A helical minibinder for a CheW-like protein from Methylophaga

The target was a CheW-like domain-containing protein from Methylophaga, possibly represented here by a single domain. Its binding site combined a hydrophobic surface, built largely from strands and a helix near the C terminus, with an adjoining loop.

Target sequence: MKSSANSPLDNDLYQLIVIEDQQYALPVHCITTVLALENVLRLPGTNSWLSGVVHVRNAIVPVVNMNKLIEVDVPPHQFNCPLLVLLHHPLDSQRLLGLSVTDVTILMYHSELAEMASSSSTHQCLINSVNDDSQKIHLLDIANLFEQLLQGQN

Starting binder, 68 residues: SKEEIERLLEEKLKQILENDKKYNRLDKKFKKKGKITKKQEKELNKIVQRMFLLMFEHQKLQHKLDQQ

At the outset, the binder's first helix lay against the target loop from Leu43 to Asn47. Its second helix crossed the hydrophobic surface, which included the target's Trp49, Pro62, Phe146 and Leu150. Each mutant was made from the best design so far, called the parent sequence. All structures and binding effects described here, however plausible, were predicted rather than measured.

Mutant 1. Applied to the parent sequence, isoleucine in place of Asp20 was predicted to be binding-neutral and was not kept. The aspartate, in the first helix, had rested against the target's Leu43 and Pro44, whereas isoleucine met only Leu43. Although the binder's Met55 gained contact with target Ile60, the extra hydrophobicity brought no evident benefit.

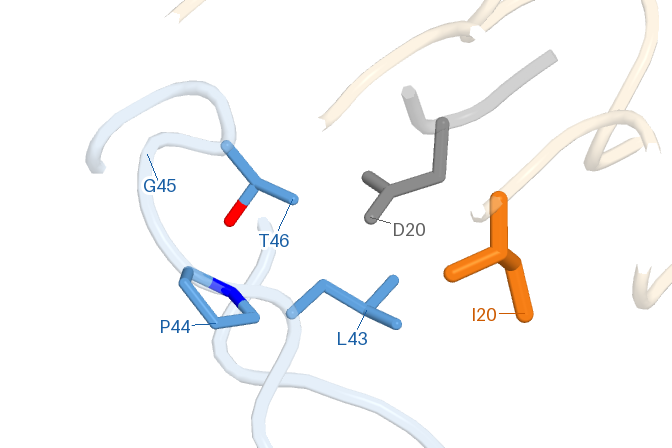
Isoleucine (orange) in place of Asp20 (gray), with target residues Leu43 to Thr46 in blue. Each close-up shows one of several predicted models, with close polar atoms joined by dashes; the text counts only contacts that most of the models share.

Mutant 2. By the model's reckoning, the mutant with proline in place of Leu53 was a weaker binder than the parent sequence, and it was dropped. Both residues touched the target's Leu150, and the binder even gained contacts with target Leu50 and Gly152. The cost probably lay in the second helix itself, since proline lacks the amide hydrogen needed for helical hydrogen bonding.

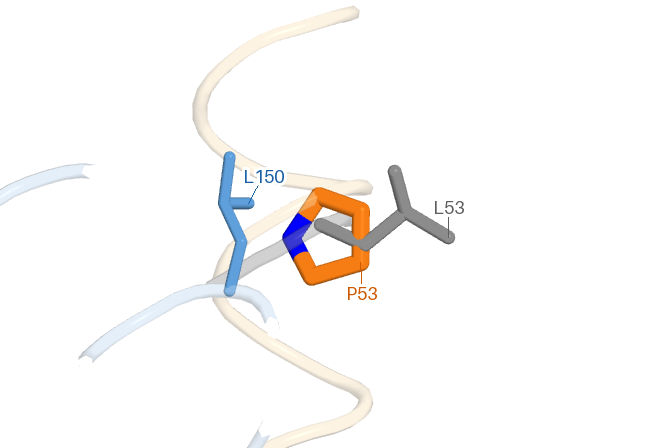
Proline in place of Leu53, beside the target's Leu150.

Mutant 3. For the binder carrying leucine in place of Phe52, predicted association was favored over that of the parent sequence. From the second helix, leucine retained the target's Trp49, Leu50, Pro62 and Leu149 but gave up Val64, while the binder's Phe56 now reached Pro62. The smaller side chain may have let the helix settle more comfortably. The change was carried forward.

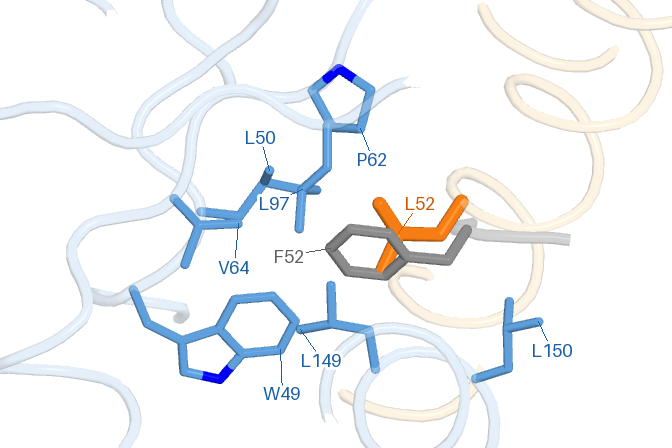
Leucine in place of Phe52, among the target's Trp49, Leu50, Pro62, Val64 and Leu149.

Mutant 4. Glutamine in place of Tyr23 was predicted to disfavor binding strongly, so the parent sequence stood. This first-helix tyrosine had lain against the target's Gly45 and Asn47 and formed a hydrogen bond to the Asn47 backbone. Glutamine bonded to the backbone of target Pro44 instead, and the binder's Asp27 met Gly45. Apparently neither made up for a flat ring covering the loop.

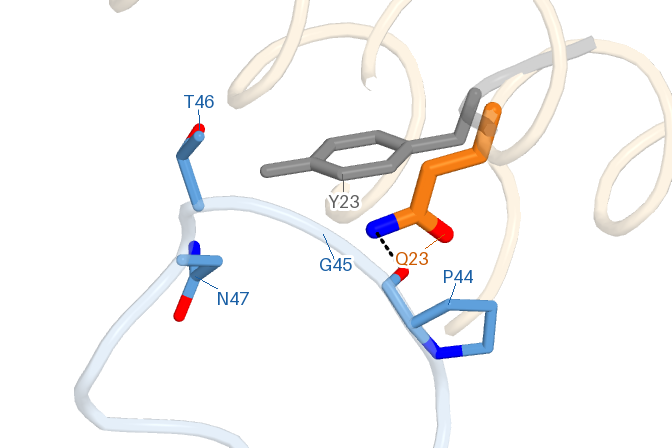
Glutamine in place of Tyr23, along the target loop from Pro44 to Asn47.

Mutant 5. As modelled, the mutant with valine in place of Phe56 was a far weaker binder than the parent sequence and was discarded. The ring had extended from the second helix to the target's Pro62, Arg95, Phe146 and Leu150. With valine, the binder could not be placed reliably, so its contacts were unknown. A short, branched side chain was presumably unable to fill that space.

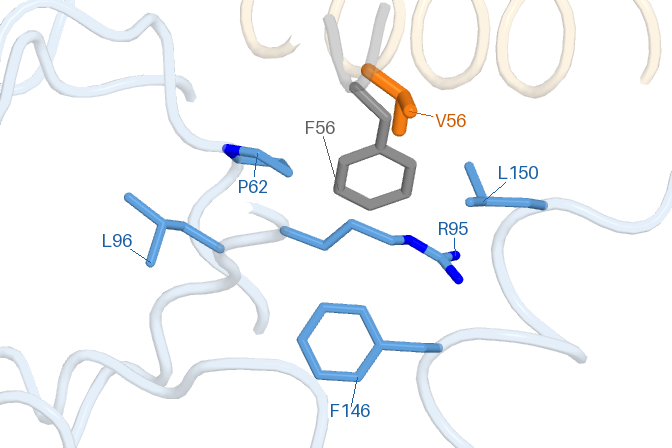
Valine in place of Phe56, with the target's Pro62, Arg95, Phe146 and Leu150.

Mutant 6. With glycine in place of Asn45, computed association was disfavored relative to the parent sequence, and the change was rejected. The asparagine had only grazed the target's Asn47, and glycine made no lasting contact. However, the binder's Val48, Gln49 and Leu52 each lost an interaction, with target Trp49, Gln151 and Leu149 respectively. Glycine's flexibility may have loosened this stretch of the second helix.

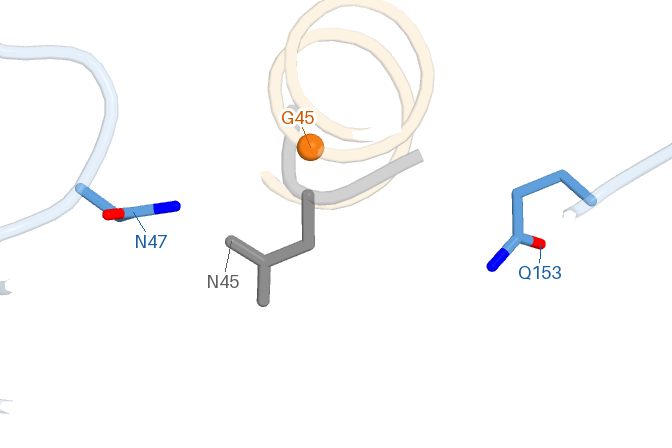
Glycine in place of Asn45, near the target's Asn47 and Gln153.

Mutant 7. Applied to the parent sequence, glutamate in place of Asn24 favored predicted binding, and it was kept alongside Leu52. The old and new side chains both reached from the first helix to the target's Pro44. The change added a negative charge, but the contacts did not explain the gain.

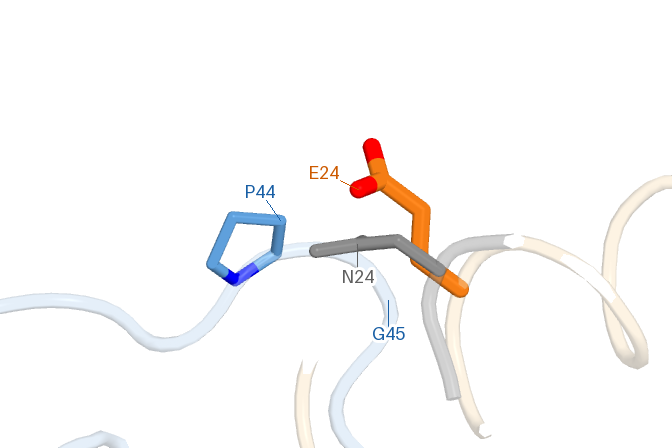
Glutamate in place of Asn24, beside the target's Pro44 and Gly45.

Mutant 8. The model rated the mutant with tyrosine in place of Lys42 about as good a binder as the parent sequence, which was retained. This second-helix lysine had brushed the target's terminal Gln153 and Asn154, and tyrosine brushed only Asn154. So peripheral a position seemed to offer a ring little surface to bury.

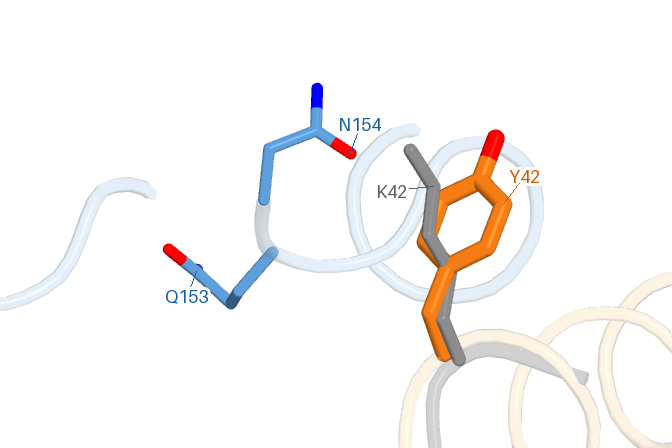
Tyrosine in place of Lys42, near the target's Gln153 and Asn154.

Mutant 9. For the binder carrying phenylalanine in place of Met51, predicted association was strongly disfavored relative to the parent sequence, and methionine stayed. It had scarcely reached the target's Leu43 from the second helix, whereas the ring pressed against Leu43, Leu50 and Val53. The binder's Tyr23 exchanged target Thr46 for Pro44, and its Met55 gained target Ile60. Despite the added contacts, the rigid ring may have crowded the interface and displaced its neighbors.

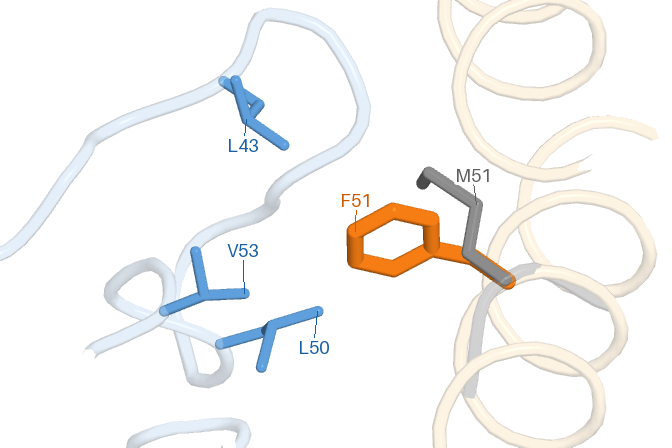
Phenylalanine in place of Met51, with the target's Leu43, Leu50 and Val53.

Mutant 10. Introduced into the parent sequence, tyrosine in place of Phe56 was computed to disfavor binding sharply and was not adopted. Tyrosine kept the target's Arg95 and Leu150 but lost Pro62 and Phe146, and the binder's Glu24 parted from target Pro44. The added hydroxyl was probably too bulky or too polar for this largely hydrophobic recess.

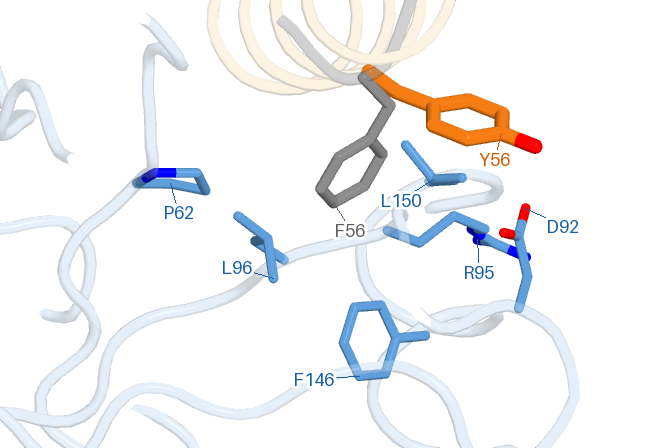
Tyrosine in place of Phe56, among the target's Pro62, Arg95, Phe146 and Leu150.

Mutant 11. By the model's reckoning, the mutant with serine in place of Asp20 was a stronger binder than the parent sequence, which it replaced. Aspartate by then touched only the target's Leu43. Serine met both Leu43 and Pro44 and hydrogen-bonded to the Gly45 backbone through its side chain and its own backbone, while the binder's Leu17 and Lys21 also reached Pro44. A small polar residue seemed to permit a closer approach than either aspartate or isoleucine had.

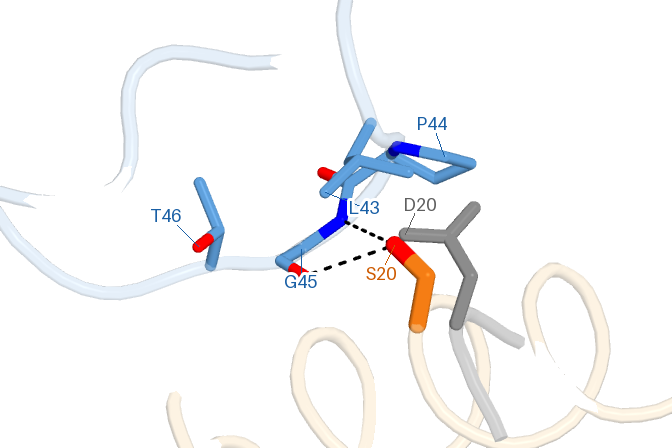
Serine in place of Asp20, along the target loop from Leu43 to Thr46.

Mutant 12. With arginine in place of Leu17, modelled association was on par with the parent sequence, and leucine remained. Arginine made no persistent contact where leucine had touched the target's Pro44, and the binder's Ser20 and Lys21 also lost their packing against that proline. These first-helix contacts therefore appeared to contribute little.

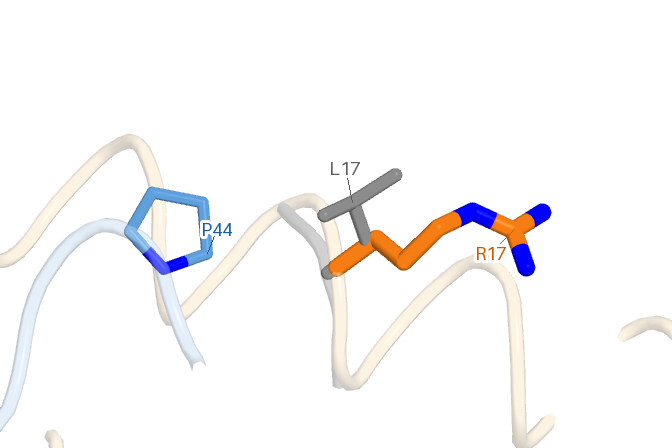
Arginine in place of Leu17, near the target's Pro44.

Mutant 13. Asparagine in place of Gln49 was predicted to be binding-neutral, leaving the parent sequence unchanged. This second-helix glutamine had touched the target's Leu150 and Gln151 and hydrogen-bonded to the Gln151 backbone. The shorter amide kept only Leu150, suggesting that the bond was worth little more than one to water.

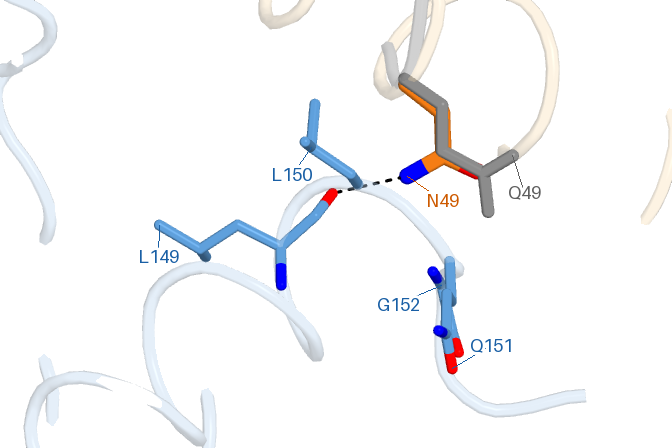
Asparagine in place of Gln49, beside target residues Leu149 to Gly152.

Mutant 14. In the model, the mutant with asparagine in place of Glu24 bound about as well as the parent sequence, so glutamate stayed. The restored asparagine kept the target's Pro44 and added Gly45, while the binder's Gln49 gained target Gly152. Glutamate's earlier advantage was no longer evident, perhaps because Ser20 now secured the loop.

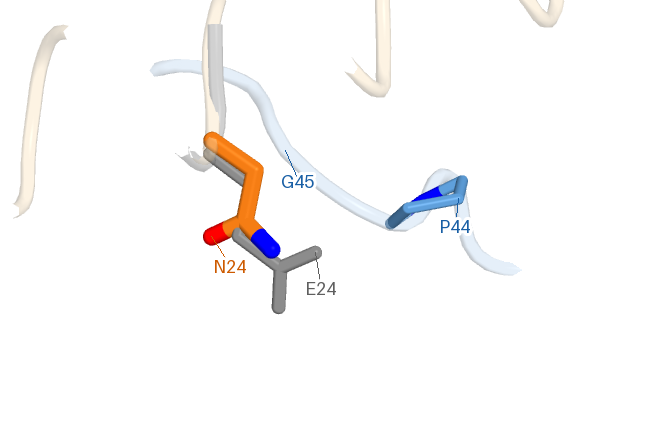
Asparagine in place of Glu24, with the target's Pro44 and Gly45.

Mutant 15. For the binder carrying serine in place of Gln49, expected association roughly matched that of the parent sequence, and the change was set aside. Serine kept the target's Leu150 and traded the interactions with Gln151 for hydrogen bonds to the backbones of Leu149 and Gly152. The end of the target helix apparently accommodated several polar arrangements.

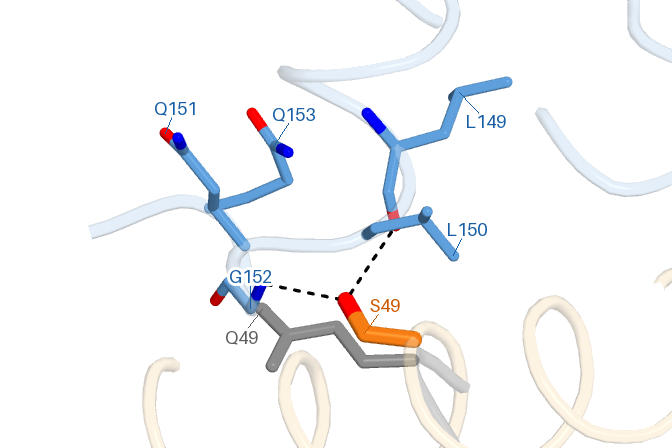
Serine in place of Gln49, beside target residues Leu149 to Gln153.

Mutant 16. Applied to the parent sequence, histidine in place of Tyr23 was neutral for predicted binding and was not kept. Tyrosine had covered the target's Gly45, Thr46 and Asn47. Histidine covered the first two and hydrogen-bonded to Asn47 and the Thr46 backbone. Elsewhere, binder Asn45 bonded to target Asn47 and binder Val48 met target Thr46, but binder Glu41 approached the like-charged target Glu71. A second flat ring thus seemed able to serve where glutamine had not.

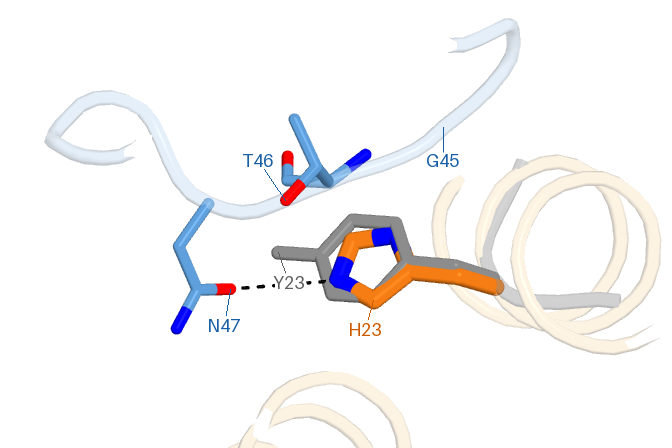
Histidine in place of Tyr23, along the target's Gly45, Thr46 and Asn47.

The best design was mutant 11, which combined leucine in place of Phe52, glutamate in place of Asn24 and serine in place of Asp20. It was predicted to bind far better than the starting design, and its interface was modelled with confidence.

Final sequence: SKEEIERLLEEKLKQILENSKKYERLDKKFKKKGKITKKQEKELNKIVQRMLLLMFEHQKLQHKLDQQ

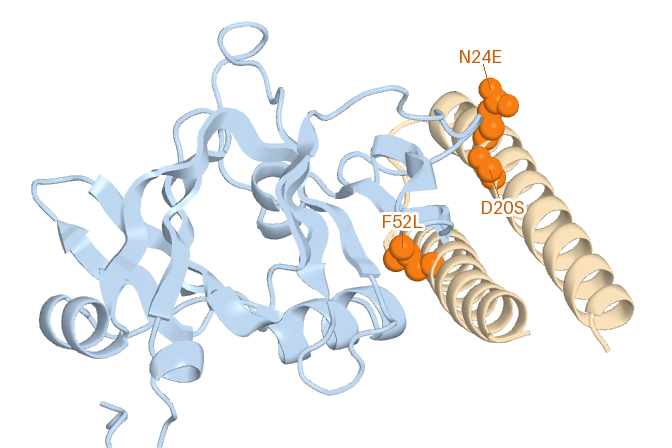
The final complex, with the target in pale blue, the binder in pale orange and the side chains that differ from the start as orange spheres.

Overall, the predictions favored a closely fitted hydrophobic face on the binder's second helix. Position 56 needed phenylalanine, rather than valine or tyrosine, against the target's Pro62, Phe146 and Leu150. Leucine was preferred to phenylalanine at position 52, as was methionine at position 51. Farther along, the binder's Met55 and His58 lay on the target's strands, and its Gln59, His63 and Asp66 supplied hydrogen bonds, although none of these was varied.

On the first helix, the predictions favored a small hydrogen-bonding residue, serine, at position 20 against the backbone of target Gly45, and an aromatic ring, tyrosine or histidine, at position 23. Glutamate at binder position 24 helped before Ser20 was present but showed no clear advantage afterward, while positions 17, 42 and 49 tolerated the changes tried. The changes to avoid, by these predictions, were a shortened or hydroxylated side chain at position 56, a bulky ring at 51, loss of the ring at 23, and proline or glycine within the second helix.